Side-chain replacements in a nanobody against the DisA DAC domain

Our target is the DAC domain of the DNA integrity scanning protein DisA from Clostridium botulinum.

Target sequence: DKELMNILKIMAPGTPLREGLENILRAKTGGLLILGDSDQILKLVDGGFKINSEYSPSYVYELAKMDGSIVLSSDLKKILCANAQLIPDSSIPTFETGTRHRTADRVAKQTGAIVIAISQRRNIITVYKGGIKYVLRDS

Starting nanobody, numbered sequentially rather than by an antibody scheme: QLQLVESGGGLVQAGGSMRLSCAASGSISSKLWGWHRQAPGKQRELVAAIISDFASYDDSVKGRFTISRDNTKNTVYLQMNSLKVEDTAVYYCARAPPYRAGKLYWGQGTQVTVSS

Every structure and every change in binding described here is a computed prediction, not a measurement.

We begin with Ser56→Thr and Tyr99→Asp, which yield a binder predicted to grip the target more firmly than the starting design. In the binder's CDR2, Ser56 hydrogen-bonds to target Tyr59, whereas threonine, with its extra methyl group, rests against target Ser53. Position 99, in CDR3, only grazes target Asp67 before and after. The new packing may help, but we cannot divide the credit between the replacements. Both are kept, and this mutant becomes the running best.

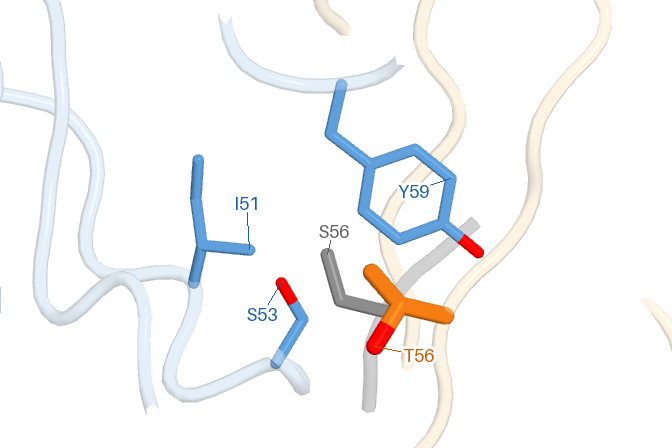
Ser56→Thr beside target Ile51, Ser53 and Tyr59, with the old side chain gray, the new one orange and the target's residues blue. Only one of the repeated predictions is pictured each time, with dashes for its possible hydrogen bonds; a bond that most other predictions lack is treated as absent in the text.

Given Ser52→Lys, Phe54→Tyr, Pro97→Ser and Leu104→Phe, we would expect greatly diminished binding. In the running best, binder Ser52 and Phe54 lie against the target helix carrying Glu62, Pro97 skims target Asn83, and Leu104 covers target Gly48 and Phe49. The mutant cannot be placed reliably on the target. Three contacting side chains grow at once, so crowding is a plausible cause.

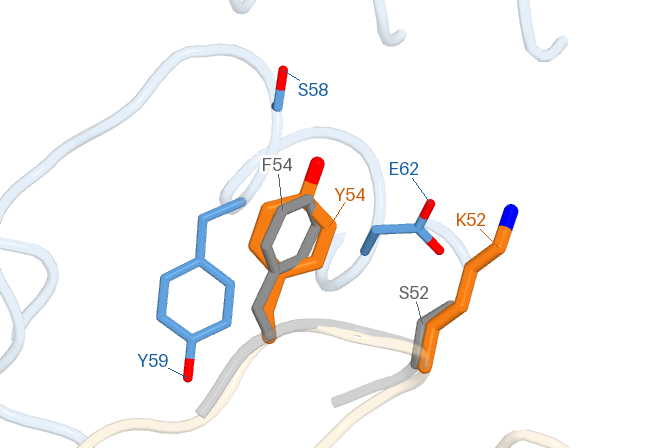
Phe54→Tyr and Ser52→Lys with target Ser58, Tyr59 and Glu62.

The mutant with Phe54→Leu and Pro97→Asp is predicted to perform on par with the running best. The smaller leucine still meets target Ser58 and Tyr59 but no longer reaches Glu62, while binder residue 97 gains a backbone hydrogen bond to target Asn83. Gains and losses may roughly cancel, and the running best stays.

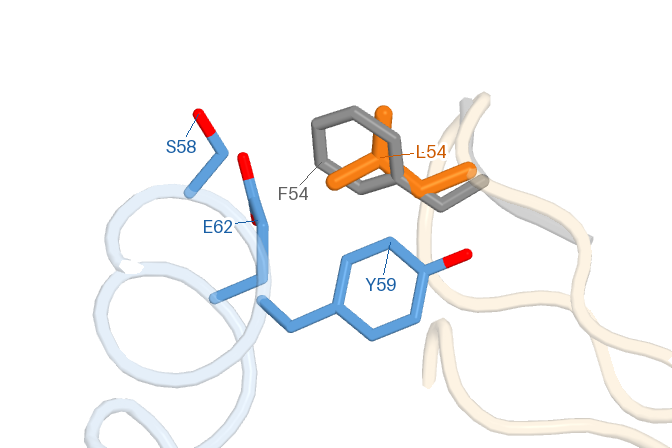
Phe54→Leu beside target Ser58, Tyr59 and Glu62.

For Phe54→Leu alone, the predicted change in binding is essentially none. Here leucine contacts only target Tyr59, where the ring also met Ser58 and Glu62, so the aromatic ring seems dispensable. Binder Pro97 now makes the backbone bond to target Asn83, which tells us that this bond does not require aspartate. The replacement is not kept.

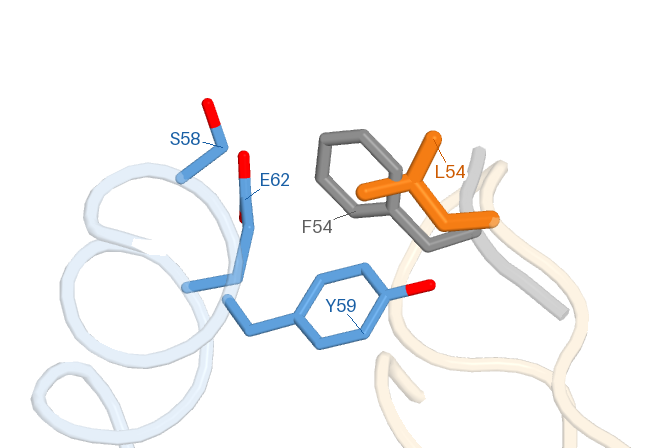
Phe54→Leu as a single replacement, with target Ser58, Tyr59 and Glu62.

As a result of Ser52→Ala, Phe54→Leu and Pro97→Asp, a little predicted affinity is gained. We have seen that the latter two are neutral together, which points to Ala52. Like serine, it sits against target Glu62, and a plain methyl group may suit that spot better than a hydroxyl that makes no hydrogen bond to the target. Binder Pro98 also settles against target Met66. All three replacements enter the running best.

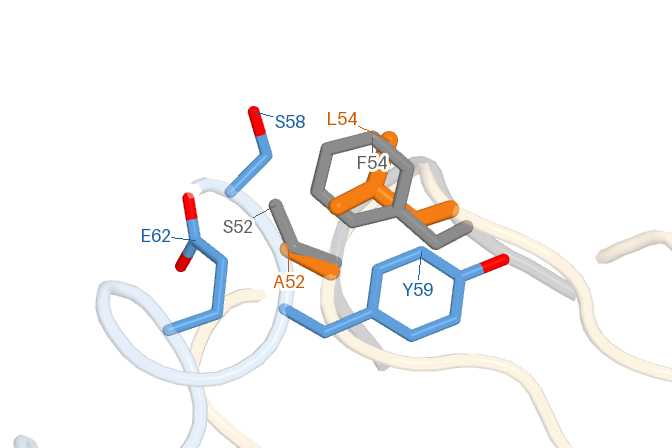
Phe54→Leu and Ser52→Ala alongside target Ser58, Tyr59 and Glu62.

Leu54→His with Asp97→Leu yields a binder expected to hold the target less firmly. Histidine keeps the contact with target Tyr59 but loses Ser58, while residue 97 retains its backbone bond to target Asn83. Nearby, binder Ala96 comes away from target Phe49 and Asn83. The more polar histidine may be a poorer partner for the helix, though either replacement could be responsible. Neither is kept.

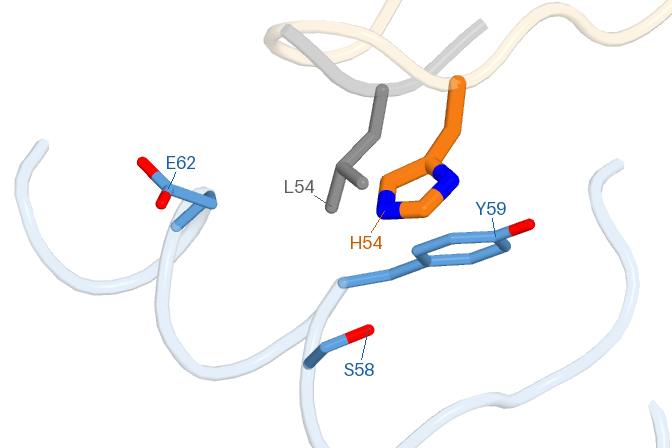
Leu54→His near target Ser58, Tyr59 and Glu62.

With Gly34→Met, Ile51→Arg, Thr56→Tyr and Pro98→Trp in the binder, expected binding falls sharply. Previously Gly34 lay just within reach of target Phe49, binder Ile51 met target Tyr59, Glu62 and Leu63, Thr56 met target Ser53 and Tyr59, and Pro98 met target Met66. Now no trustworthy complex emerges. Every replacement adds bulk, and one puts a charge on a largely nonpolar patch, so there are several suspects. We set all four aside.

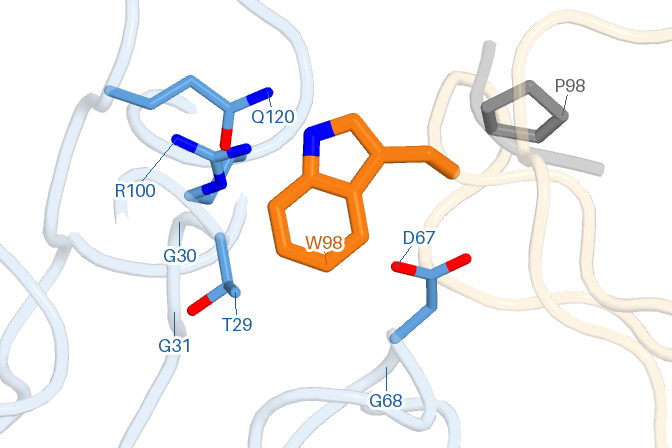
Pro98→Trp, with the old binder laid onto the new pose, among target residues including Asp67, Gly68, Arg100 and Gln120.

The Pro98→His mutant fares worse in prediction than the running best. Histidine preserves proline's contact with target Met66 and its backbone bond to target Asp67, and it even adds packing and a hydrogen bond at target Lys65. Elsewhere, however, binder Ala49 leaves target Phe49, and binder Ala55 loses its backbone bond to target Tyr59. Those losses, or a less rigid CDR3, may outweigh the local gains. Proline stays.

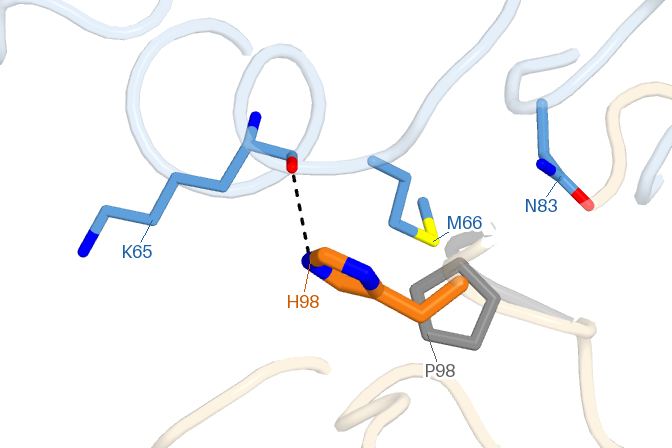
Pro98→His with target Lys65, Met66 and Asn83.

For Thr56→Ser, the computed binding shows no real change. Serine gives up threonine's contact with target Ser53 and recovers the hydrogen bond to target Tyr59, apparently an even trade. Either small hydroxyl side chain serves here, which cautions us against crediting our first mutant's gain to threonine alone. The running best keeps Thr56.

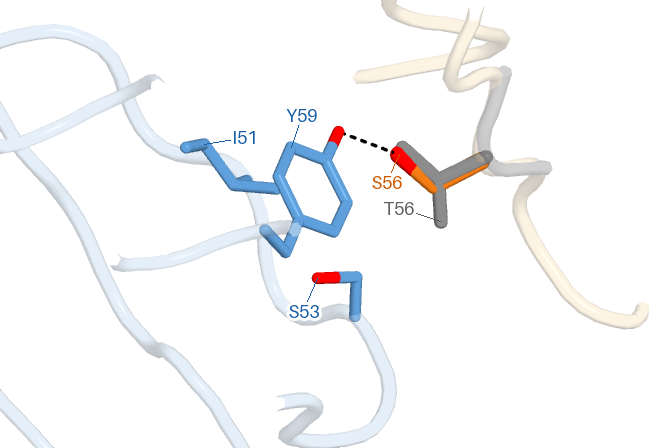
Thr56→Ser beside target Ile51, Ser53 and Tyr59.

With Ile51→Leu and Ala55→Tyr in the binder's CDR2, predicted affinity is neither gained nor lost. Leucine touches the same target residues as its isomer, namely Tyr59, Glu62 and Leu63. Tyr55 loses alanine's backbone bond to target Tyr59 and hardly engages that residue, so its large ring seems to add little. Neither replacement goes forward.

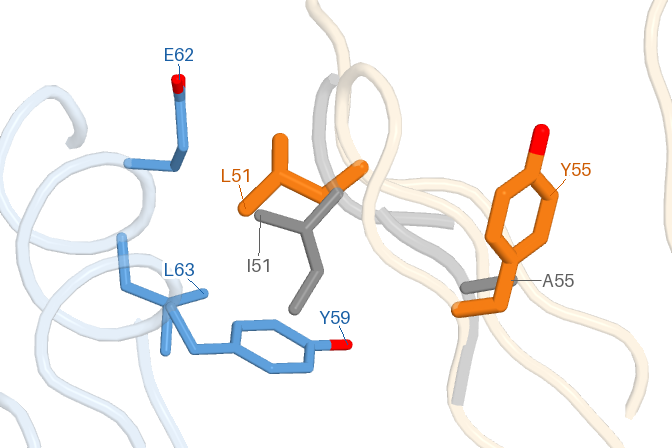
Binder Ile51→Leu and Ala55→Tyr with target Tyr59, Glu62 and Leu63.

Ala52→Ser, Ala55→Thr, Pro98→Arg and Asp99→Tyr yield a binder predicted to grip about as firmly as the running best. Ser52 still lies against target Glu62, while Thr55 loses the backbone bond to target Tyr59. In CDR3, Arg98 adds a hydrogen bond to the backbone of target Lys65, and Tyr99 removes a negative charge from beside target Asp67. Helpful and harmful effects could be masking one another, and the set is not adopted.

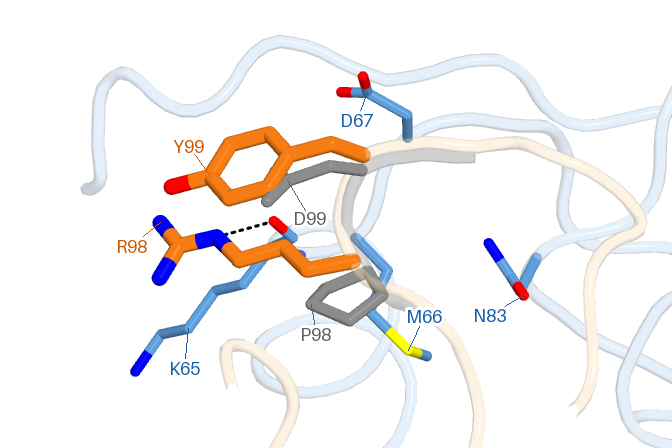
Pro98→Arg and Asp99→Tyr near target Lys65, Met66, Asp67 and Asn83.

Given Trp33→Met, Ile51→Val, Asp97→Ser and Pro98→Ser in the binder, we would expect slightly improved binding. Residue 33, in CDR1, remains marginal to target Phe49, and the shorter Val51 keeps target Tyr59 and Glu62 but lets go of Leu63. Both serines give up their predecessors' backbone bonds to the target.

The rest of CDR3, however, engages more closely. Binder Ala96 reaches target Met66, Gly102 and Lys103 form backbone bonds to target Gly48 and Asn83 respectively, and Asp99 no longer sits close to the like charge of target Asp67. Perhaps the serines let the loop settle, although no replacement is isolated. All four join the running best.

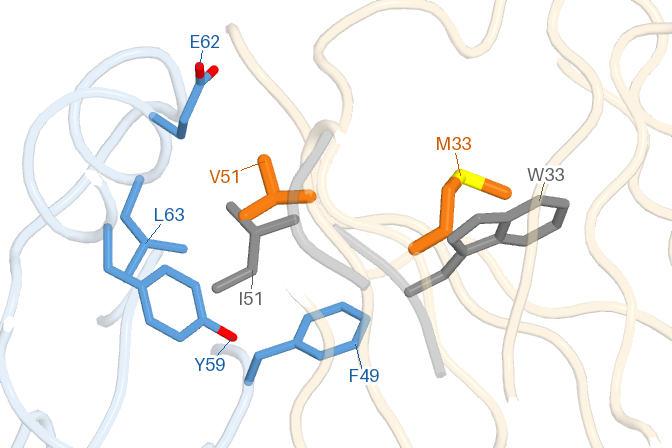
Binder Ile51→Val and Trp33→Met with target Phe49, Tyr59, Glu62 and Leu63.

The mutant carrying Leu32→Ile, Thr56→Met, Ser97→Asn and Ala101→Leu is predicted to do worse than the running best. In CDR1, Ile32 holds on to target Phe49 and Met66 but loses Leu63. Met56 adds target Tyr59, Leu101 adds target Gly68, and Asn97 stays peripheral. Meanwhile binder Ala96 parts from target Met66 and Asn83, suggesting that contacts at the edge come at the expense of the center. We keep none of these.

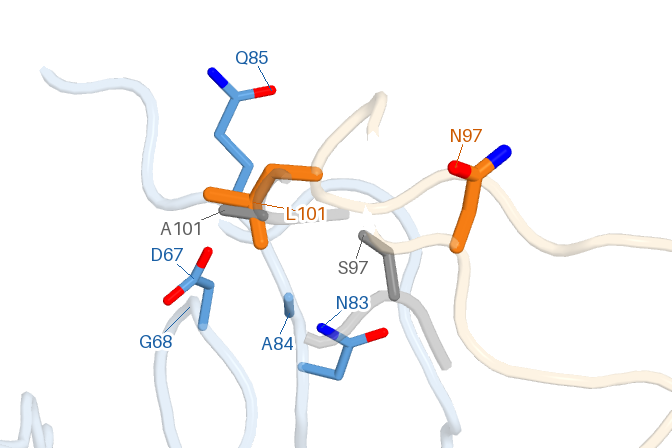
Ala101→Leu and Ser97→Asn beside target Asp67, Gly68, Asn83, Ala84 and Gln85.

For binder Ala49→Ile with Ser98→Lys, the predicted change in binding is a decrease. Alanine only brushed target Phe49, whereas isoleucine presses against both Phe49 and the target's Ile51. Yet binder Leu46 loses its own contact with that isoleucine. Lys98 scarcely meets the target, and CDR3 loses contacts with target Asp67 and Asn83. The added bulk may simply displace existing packing, and the pair is dropped.

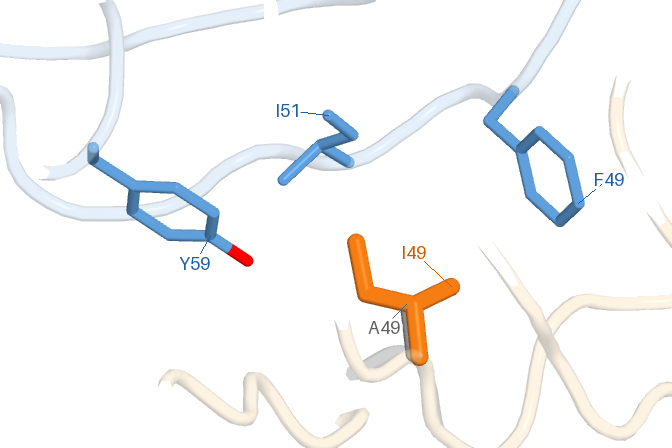
Binder Ala49→Ile with target Phe49, Ile51 and Tyr59.

As a result of Ser30→Gln, Leu32→Tyr, Arg95→Leu and Ala96→His, a great deal of predicted affinity is lost. Binder Ser30 and Arg95 had little contact with the target, but Leu32 and Ala96 both sat against target Phe49 and Met66. The mutant has no dependable binding arrangement to inspect. Larger, more polar rings plausibly fit that hydrophobic patch poorly, and the running best stands.

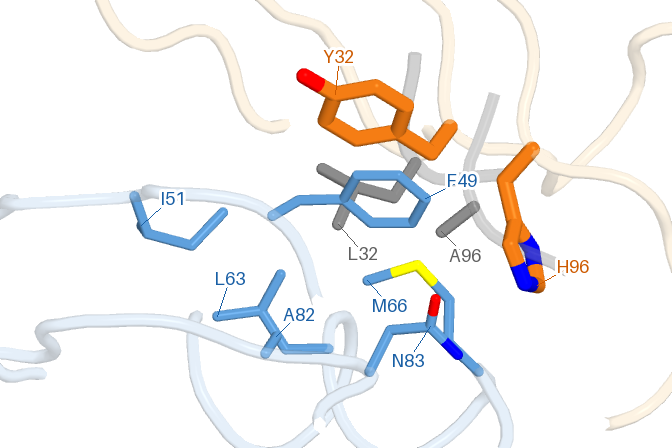
Ala96→His and Leu32→Tyr among target residues including Phe49, Leu63, Met66 and Asn83.

Ala96→Leu by itself yields a binder predicted to grip far less firmly. Alanine's methyl group nestles among target Phe49, Met66 and Asn83, and with leucine the nanobody finds no convincing placement. This time we can assign the effect to one position. Since leucine is also hydrophobic, the likely problem is size, and alanine is retained.

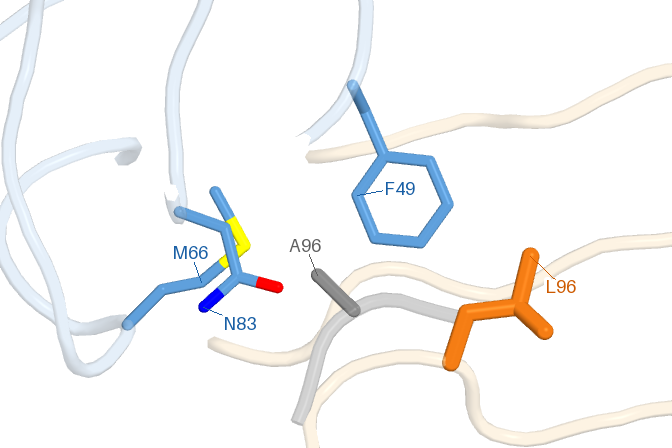
Ala96→Leu with target Phe49, Met66 and Asn83.

Given Gly34→Phe and Val51→Lys, expected binding is again greatly diminished. Binder Gly34 lay at the fringe of target Phe49, and Val51 leaned on target Tyr59 and Glu62. The new complex is too uncertain to read. Lysine might look like a partner for that glutamate, but burying its charge could be costly, and a phenyl ring may not fit where glycine was. Both are discarded.

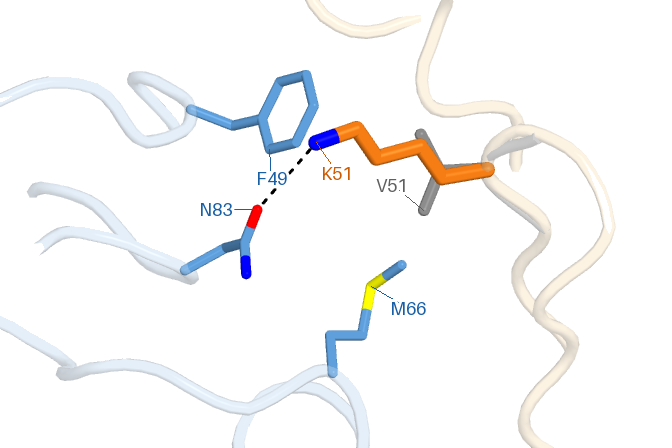
Val51→Lys, with the old binder laid onto the new pose, near target Phe49, Met66 and Asn83.

The Leu32→Phe and Ala101→Tyr mutant performs far worse in prediction than the running best. Phe32 keeps target Phe49 and Met66 but loses Leu63, while Tyr101 adds target Gly68 to alanine's contacts with Asp67 and Gln85. The whole binder shifts, separating its framework residues His36 and Leu46 from target Phe49 and Ile51 respectively. The larger rings seem to push the nanobody off its seat, though we cannot say which matters more. Neither is kept.

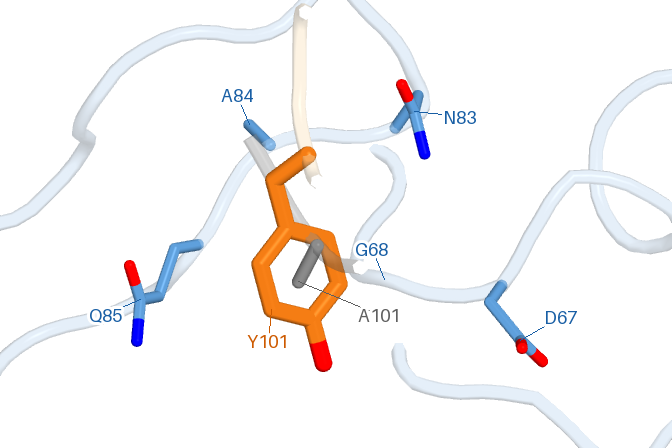
Ala101→Tyr beside target Asp67, Gly68, Asn83, Ala84 and Gln85.

For Ala55→Thr alone, the predicted change in binding is an increase. At this point the CDR2 alanine has no consistent contact with the target, and threonine merely grazes target Tyr59, while binder Ala94 loses its contact with target Phe49. The contacts do not explain the gain. We met this replacement earlier in a neutral group, so its effect may depend on the residues around it. This time it is kept.

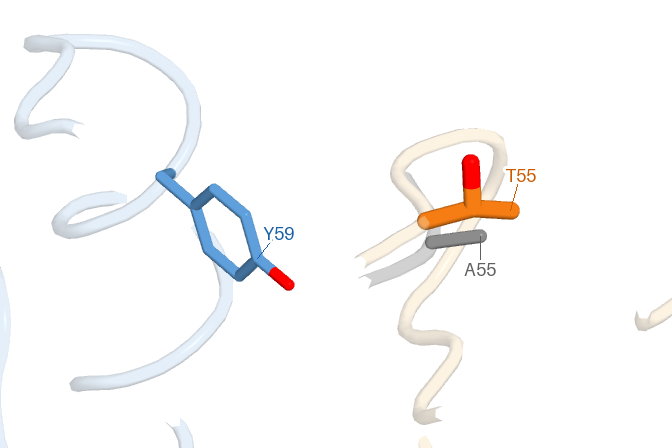
Ala55→Thr next to target Tyr59.

That mutant is the best design overall, and it is predicted to bind far better than the start, with a confidently modelled interface. It carries Trp33→Met, Ile51→Val, Ser52→Ala, Phe54→Leu, Ala55→Thr, Ser56→Thr, Pro97→Ser, Pro98→Ser and Tyr99→Asp.

Final sequence: QLQLVESGGGLVQAGGSMRLSCAASGSISSKLMGWHRQAPGKQRELVAAIVADLTTYDDSVKGRFTISRDNTKNTVYLQMNSLKVEDTAVYYCARASSDRAGKLYWGQGTQVTVSS

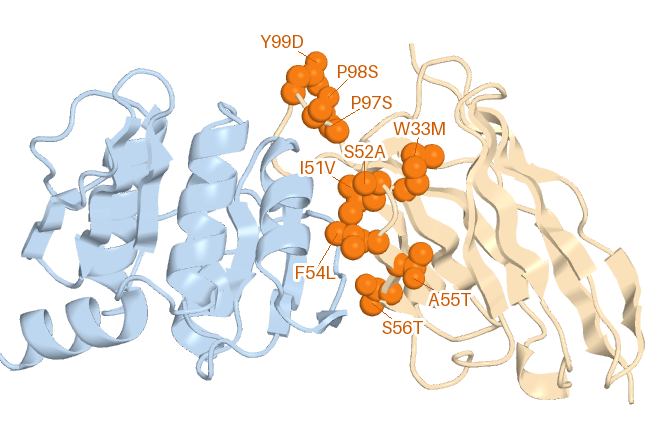
The whole final complex, with the target pale blue, the binder pale orange and the side chains that differ from the start as orange spheres.

So what does this target want from a binder? The predictions favor a close fit around target Phe49 and its hydrophobic neighbors Ile51, Leu63 and Met66. Binder Leu32 touches all four, supported at Phe49 by binder His36, Leu46, Ala49, Ala96 and Leu104. The clearest size limit is at binder position 96, where alanine is strongly preferred to leucine. Keeping Leu32, Gly34, Ala49 and Ala101 in the binder also looks prudent, though that evidence comes from combined replacements.

Along the target helix bearing Ser58, Tyr59 and Glu62, the predictions favor modest, mostly nonpolar side chains in CDR2: valine, isoleucine or leucine at 51, alanine by a small margin at 52, and leucine or phenylalanine at 54. Threonine is favored at 55 in the final setting, and either threonine or serine serves at 56. CDR3 does much of its work through its backbone, with Arg100 and Ala101 bonding to target Asp67 and Gly102 to target Gly48 and Asn83.

What the predictions disfavor is added bulk at the center of the interface, histidine in place of proline at binder position 98, and combinations that put a long, positively charged side chain at binder position 51 or 52. A larger residue often gains a contact of its own while others are lost, so the favored binder uses compact side chains that let the whole surface sit against the target.